# Substitutions in a minibinder against a viral tape measure chaperone

The target was a viral tape measure chaperone.

Target sequence: MINLKDIALDTKQIEVEYPGLEGFILQLNHISKNKSREILKASEKVTMKSGRPVSGMDDDKFNELFVEASISGWKGLTLAHLDNLMLLNLEGHDLSEEVPFSIDNGVMLMKNSAAFDEWINGIVFQIDSFRATKS

Starting minibinder sequence: DRDRRRRLLEIAEELEEMARRAAGKRGSPRRVSRLLKIARIVRYFLENDFDPDFIEFFVERFLR

This is the structural model for those sequences.
């Protein structure tokens, strides 16, 4: 008898090239509905307003947890690529310099590039993006 | 909970209508694409039983 908890996967990973930015390759993980609920709950903050607790969302914490769950790494991200995604002060920098993956760098990219934010959200929640197919 | 899901579906439909209006002669292709992408993701969340609290947060984050 198959017990689903013995064979179920919590997540799965793919490698994807960012469209239009040749050489920028990300390792992305699926975010299930259960994982999304965990992230939302962990991002909740309670603040005091006129002596009463008020529940709200910590946007920075949400972005950190989202990046941690959805991105395992990337390679080949150059400043030239980033210049197409967000505003940069490139004075003193070579456009061929690479920006390594870190949770902080991922959060900055999400916060400052609507295109990147929309793209990654369009992939990581949809389980079909992570299904093995005969391509 | 069904009431929240119905209101979220209405939001998705409203985004699609806004995209159709933006696609007129003076439309912005980027705005049209953005609105349709948000609506598609919201519909996906509804179809796959994502928590309404998460869906509402998602909508607020992208329409801000």
């Amino acid at each position: 008898m198959i017990n689903l908890k013995d064979i179920a996967l919590d997540t799965k990973q793919i490698e994807v090239e960012y469209p239009g930015l040749e050489g920028f390759i990300l390792q992305l993980n699926h975010i299930s509905k259960n994982k999304s609920r965990e992230i939302l709950k962990a991002s909740e903050k309670v603040t005091m307003k006129s002596g009463r607790p008020v529940s709200g969302m910590d946007d920075d914490k949400f972005n950190e947890l989202f990046v941690e769950a959805s991105i395992s790494g990337w390679k080949g991200l150059t400043l030239a690529h980033l210049d197409n995604l967000m505003l940069l002060n490139l004075e003193g920098h070579d456009l061929s310099e690479e920006v390594p993956f870190s949770i902080d760098n991922g959060v900055m990219l999400m916060k400052n590039s609507a295109a990147f934010d929309e793209w990654i959200n369009g992939i990581v929640f949809q389980i079909d993006s992570f299904r093995a197919t005969k391509s | 909970d069904r009431d929240r899901r119905r209101r979220l579906l209405e939001i998705a439909e409203e985004l699609e209508e806004m995209a159709r209006r933006a696609a007129g002669k003076r439309g912005s292709p980027r705005r049209v694409s953005r609105l349709l992408k948000i609506a598609r993701i919201v519909r996906y969340f509804l179809e796959n039983d994502f928590d309404p609290d998460f869906i509402e947060f998602f909508v607020e984050r992208f329409l801000r």

All structures and changes in binding described here were computed, and none was confirmed by experiment.

## Round 1: F45→K

F45, in the binder's second helix, lay against target F125. With lysine in its place, predicted binding was greatly reduced, and the starting design remained the parent sequence. The variant could not be placed reliably on the target. The substitution probably removed a useful aromatic contact while bringing a charge next to a nonpolar ring.

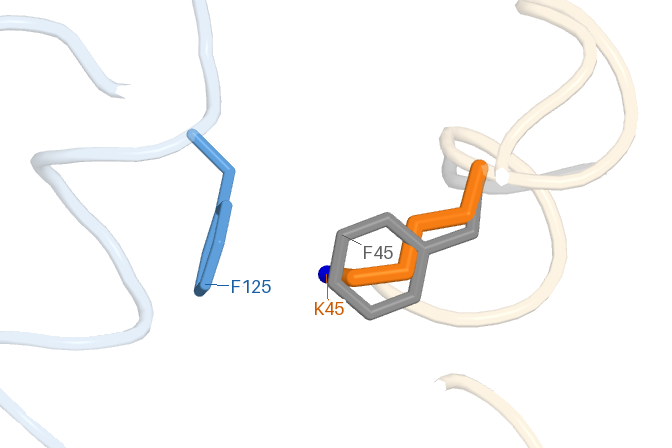
F45→K overlaid on the parent pose near target F125, with the old side chain in gray, the new one in orange and the target in blue. Each close-up shows one of several predicted models, with close polar atoms joined by dashes; only those that persist from model to model count as bonds in the text.

## Round 2: Y44→F/F54→Y/R61→W

Binder Y44, in helix 2, hydrogen-bonded to the backbone of target F125 and I127 and rested against F125 and Q126. In helix 3, binder F54 contacted target S36, L40, F62 and F125, while binder R61 lay against target F62, hydrogen-bonded to N63 and formed a salt bridge with D117.

The modelled interaction became much weaker, and the combination was discarded. No dependable bound structure emerged. Lost polar bonds at positions 44 and 61, or an added hydroxyl among the mostly nonpolar neighbors of position 54, could each have contributed, but this round could not separate them.

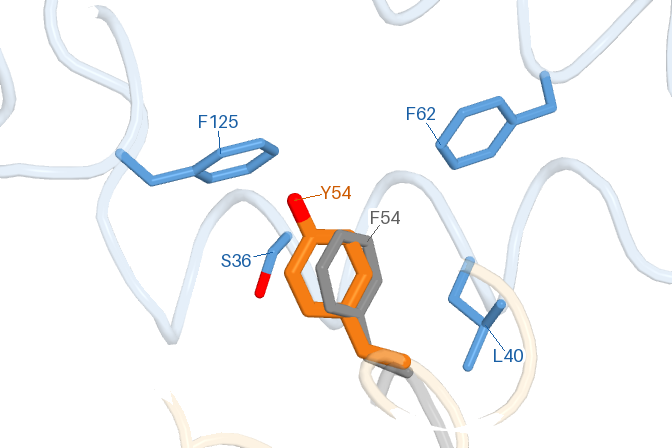
F54→Y overlaid on the parent pose, with target S36, L40, F62 and F125.

## Round 3: R61→N

Binder R61, which engaged target F62, N63 and D117, was next replaced on its own. Asparagine was expected to reduce affinity sharply and was not kept. Its contacts were unresolved because the binder's position was uncertain. Short and neutral, asparagine could not reproduce the salt bridge and probably lacked the reach for arginine's other contacts.

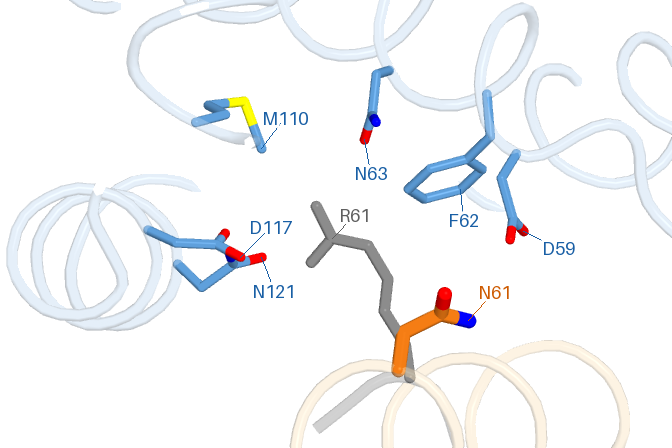
R61→N superimposed on the parent pose, with target D59, F62, N63, M110, D117 and N121.

## Round 4: Y44→F

This substitution removed only the hydroxyl of binder Y44, the residue that bonded to the backbone of target F125 and I127. Predicted binding was reduced, though less severely than in round 2, and tyrosine was retained. The variant had no well-defined binding mode. A ring alone was apparently insufficient, suggesting that the hydroxyl helped to fix helix 2 against the target's main chain.

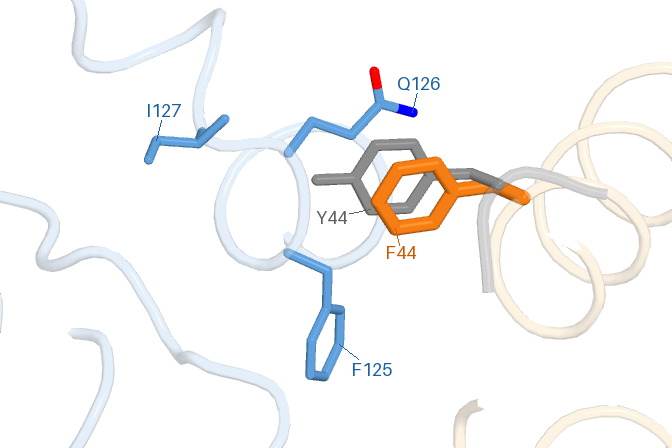
Y44→F beside target F125, Q126 and I127.

## Round 5: F57→Y

Binder F57, in helix 3, sat against target L40, M57 and F62. Tyrosine here was expected to enhance affinity, and the variant became the parent sequence. Y57 preserved the nonpolar contacts and added a hydrogen bond to target D59. The gain probably arose because the ring still covered the hydrophobic patch while the hydroxyl reached a carboxylate at its edge.

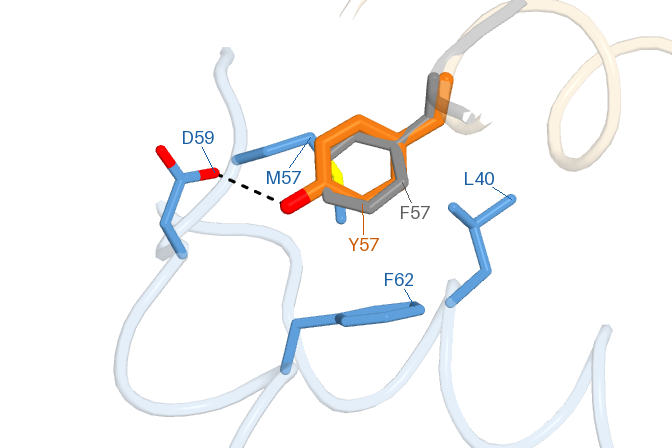
F57→Y among target L40, M57, D59 and F62.

## Round 6: D51→P

Binder D51, in the loop between helices 2 and 3, formed a salt bridge with target R37. Proline made the modelled interaction far weaker and was rejected. P51 still touched R37, but the salt bridge was gone, and binder Y57 lost its contact with target L40. The missing charge was a likely cause, and proline's restricted backbone may also have shifted helix 3.

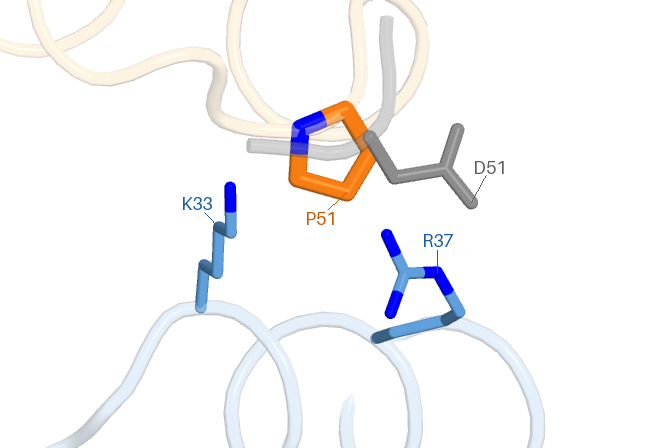
D51→P with target K33 and R37.

## Round 7: F54→W

Binder F54 occupied a site formed by target S36, L40, F62 and F125. Predicted binding fell steeply with tryptophan, so the parent sequence stood. No trustworthy arrangement of the complex was obtained. The larger indole may not have fitted a space suited to phenylalanine, a reading compatible with round 2, although tyrosine was never tested there alone.

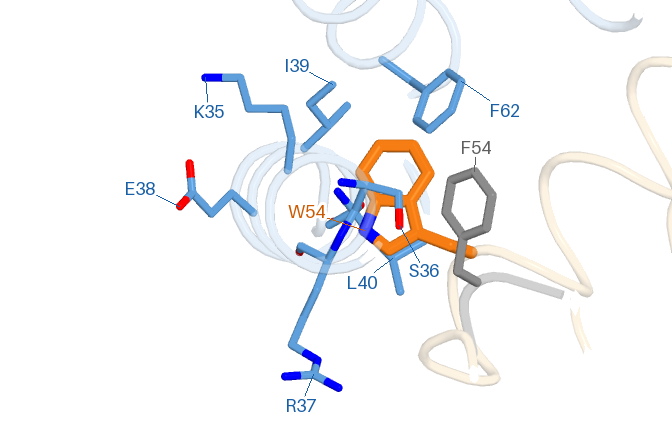
F54→W overlaid on the parent pose, with target K35, S36, R37, E38, I39, L40 and F62.

## Round 8: Y44→T/F62→S/R64→Q

Binder Y44 bonded to the backbone of target F125 and I127 and lay against F125 and Q126. Binder F62, in helix 3, contacted target D117, E118 and N121, and the binder's terminal R64 formed a salt bridge with target D59.

Together, the substitutions were expected to reduce affinity, and they were not carried forward. T44 touched and hydrogen-bonded to target Q126 but no longer engaged F125 or I127. Neither S62 nor Q64 made a persistent contact, while binder I41 gained packing against target N121. Loss of the tyrosine's backbone bonds was a plausible contributor, given round 4, but the other substitutions could not be excluded.

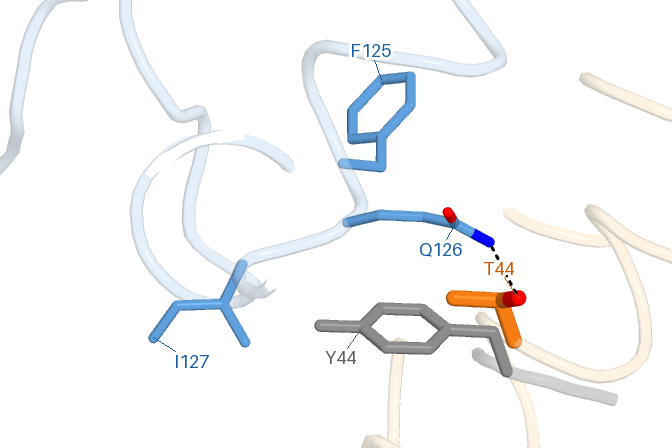
Y44→T near target F125, Q126 and I127.

## Round 9: R61→Y

In the parent sequence, binder R61 hydrogen-bonded to target N63 and paired with D117. Tyrosine greatly reduced predicted binding, and arginine stayed. The model gave no reliable placement from which to read new contacts. As both a small amide and a large aromatic residue had fared poorly, the position probably depended on a positive charge carried on a long, flexible side chain.

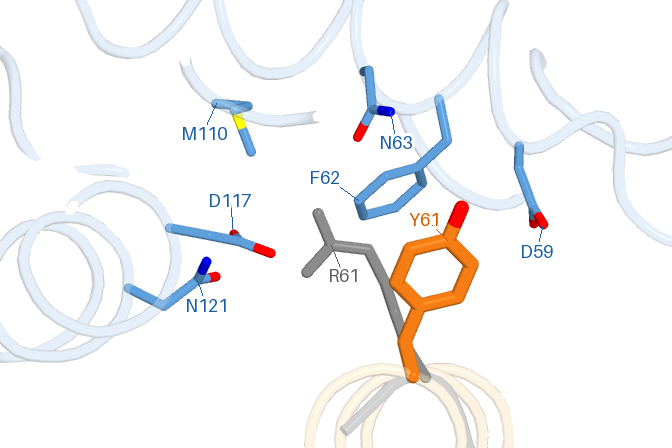
R61→Y superimposed on the parent pose, with target D59, F62, N63, M110, D117 and N121.

## Round 10: D51→Q

Binder D51, the salt-bridge partner of target R37, was changed to glutamine. The modelled interaction weakened markedly, and the substitution was dropped. Q51 lay against R37 without forming an ion pair. Glutamine lacks proline's backbone constraint, so loss of the negative charge was the simplest explanation covering both variants.

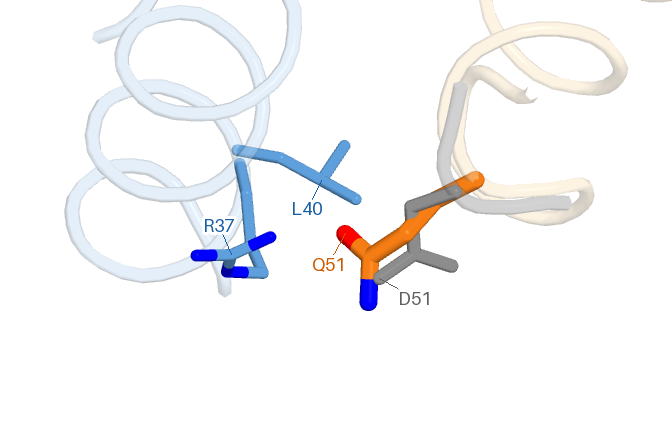
D51→Q with target R37 and L40.

## Round 11: I41→N

Binder I41, in helix 2, made only glancing contact with target N121, G122 and Q126. Predicted binding was improved by asparagine, which joined Y57 in the parent sequence. N41 grazed the same residues, so the contacts did not explain the gain. An amide may simply have suited these polar surroundings better than a branched hydrocarbon.

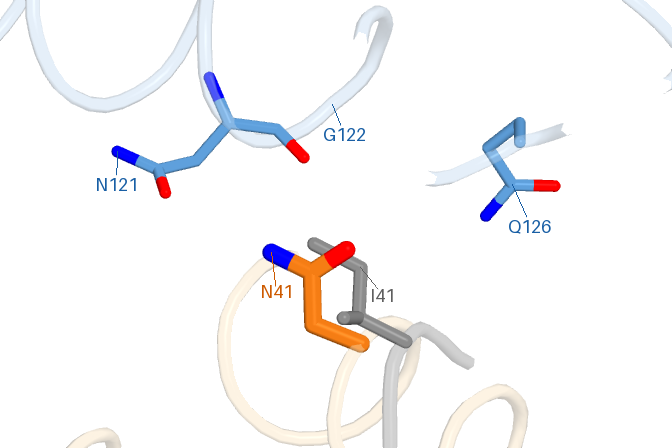
I41→N near target N121, G122 and Q126.

## Round 12: K37→S/N48→E/F62→S

In helix 2, binder K37 brushed target E118, and binder N48 brushed target K33. Binder F62 rested on target D117, E118 and N121. The modelled interaction became stronger, and all three substitutions entered the parent sequence.

S37 settled against target E118, E48 remained in marginal contact with target K33, and S62 had no lasting partner. Contacts around E118 also changed: binder S33 gained a hydrogen bond to it, and binder R34 exchanged its packing and salt bridge for a backbone hydrogen bond. The smaller side chains may have let E118 approach helix 2 differently, and E48 may have added some attraction to K33, but no single substitution could be credited. F62→S had also appeared in round 8, showing that one substitution could belong to combinations with opposite outcomes.

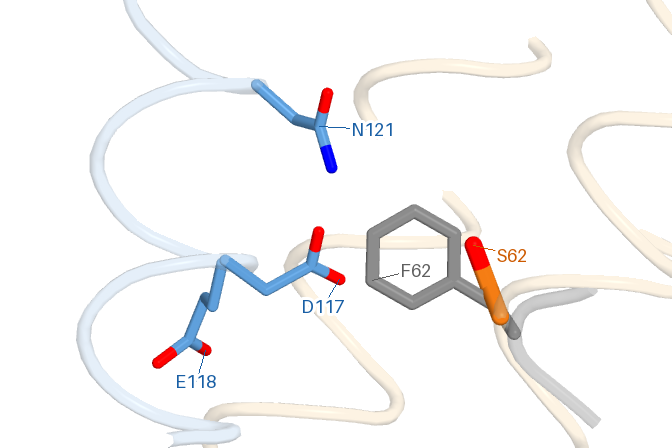
Binder F62→S with target D117, E118 and N121.

## Round 13: Y57→S

Binder Y57 covered target L40, M57 and F62 and hydrogen-bonded to D59. Serine was expected to reduce affinity and was not adopted. S57 only skimmed L40 and M57. In addition, binder R61 lost its bonds to target N63 and D117, and binder R34 lost its backbone bond to target E118. The ring therefore seemed necessary both to fill the patch and to carry the hydroxyl to D59, and it may have steadied other parts of the interface.

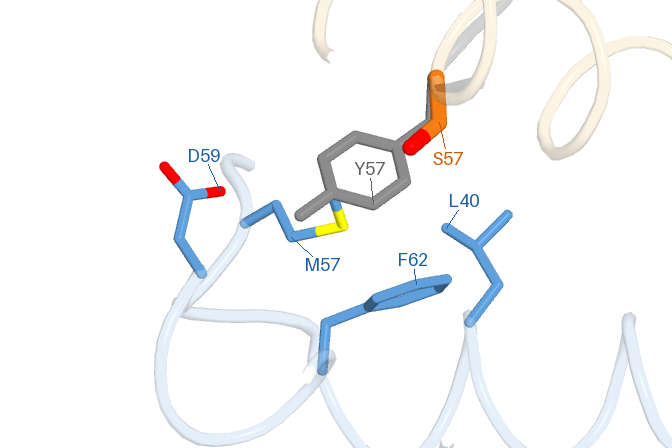
Y57→S among target L40, M57, D59 and F62.

## Round 14: D3→P

Binder D3, near the start of helix 1, had no persistent contact with the target. Predicted binding was essentially unchanged by proline, and the parent sequence was kept. P3 likewise found no partner. Proline is often tolerated in the first turn of a helix, which may explain why it had so little effect here.

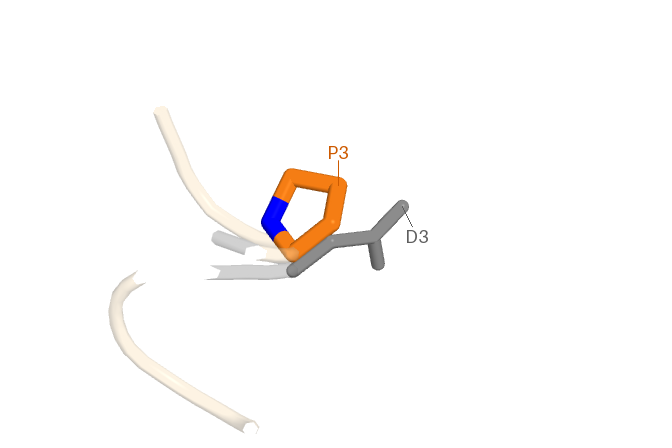
D3→P, with no target residue close enough to be drawn.

## Round 15: D53→M

Binder D53, in helix 3, lightly touched target L40 and K41. Methionine left the modelled interaction about as strong as before and was not carried forward. M53 made only slight contact with target L40 and E44. The position was probably too peripheral for a hydrophobic side chain to bury much surface.

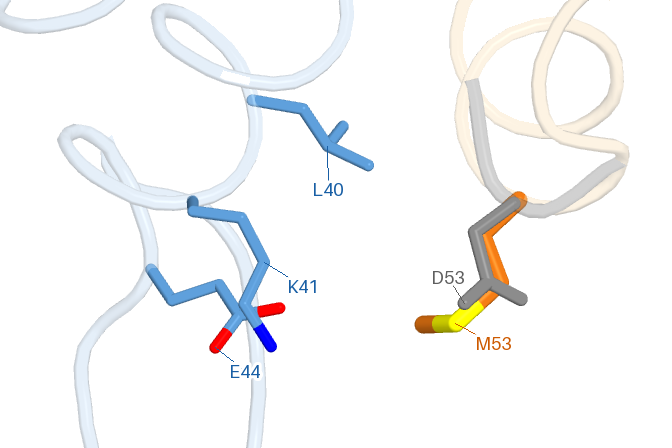
D53→M near target L40, K41 and E44.

## Round 16: R4→Q

Binder R4, in helix 1, made no sustained contact with the target. Glutamine was expected to have little effect on affinity, and arginine was retained. Q4 also stayed out of the interface, consistent with helix 1 having little direct role in recognition.

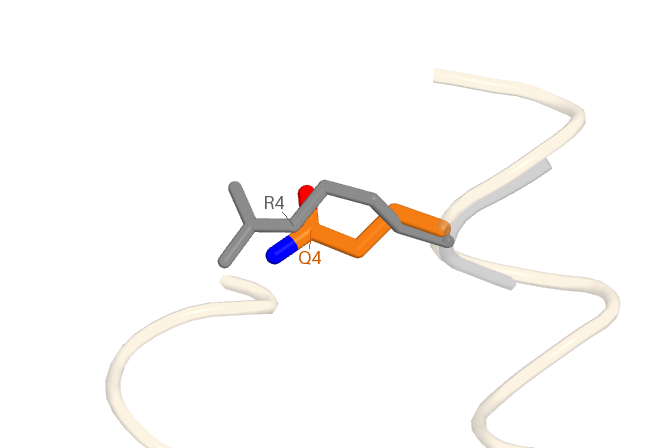
R4→Q, with no target residue near enough to be shown.

## Final design: K37→S/I41→N/N48→E/F57→Y/F62→S

The best design was the parent sequence established in round 12, which included the substitutions from rounds 5 and 11. Its predicted binding was greatly improved over the starting design, and its interface was modelled with confidence.

Final sequence: DRDRRRRLLEIAEELEEMARRAAGKRGSPRRVSRLLSIARNVRYFLEEDFDPDFIEYFVERSLR

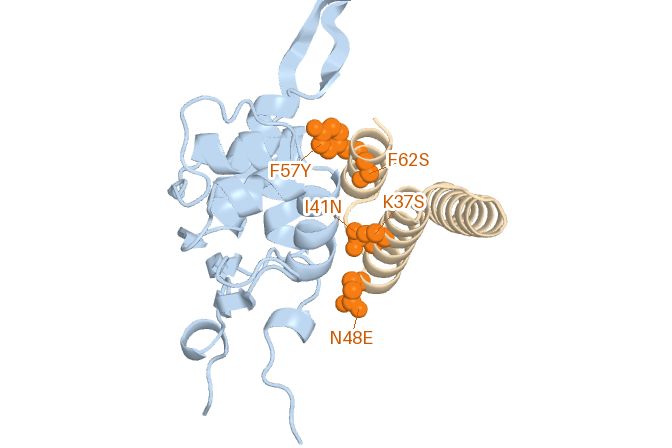
The final complex, with the target in pale blue, the binder in pale orange and the side chains that differ from the start as orange spheres.

Overall, the predictions favored an aromatic core on binder helices 2 and 3, facing target L40, M57, F62 and F125. Phenylalanine suited binder positions 45 and 54, whereas tyrosine was preferred where its hydroxyl had a partner: the backbone of target F125 and I127 for position 44, and target D59 for position 57. Binder F50, against target S32, K33 and S36, and binder F58, against target N121, extended this surface but were never varied.

Around the core, the predictions favored arginine at binder position 61, facing target N63 and D117, and aspartate at position 51, beside target R37, although the final model showed the latter pair in contact without a salt bridge. Binder R64 paired with target D59 but was not tested alone. Asparagine was preferred to isoleucine at binder position 41, and serines at 37 and 62 with glutamate at 48 were favored as a set. The substitutions tried at binder positions 3, 4 and 53 mattered little. The changes to avoid in the binder, according to the predictions, were neutral replacements at 51 or 61, lysine at 45, a bulkier ring at 54, and loss of the hydroxyl at 44 or the ring at 57.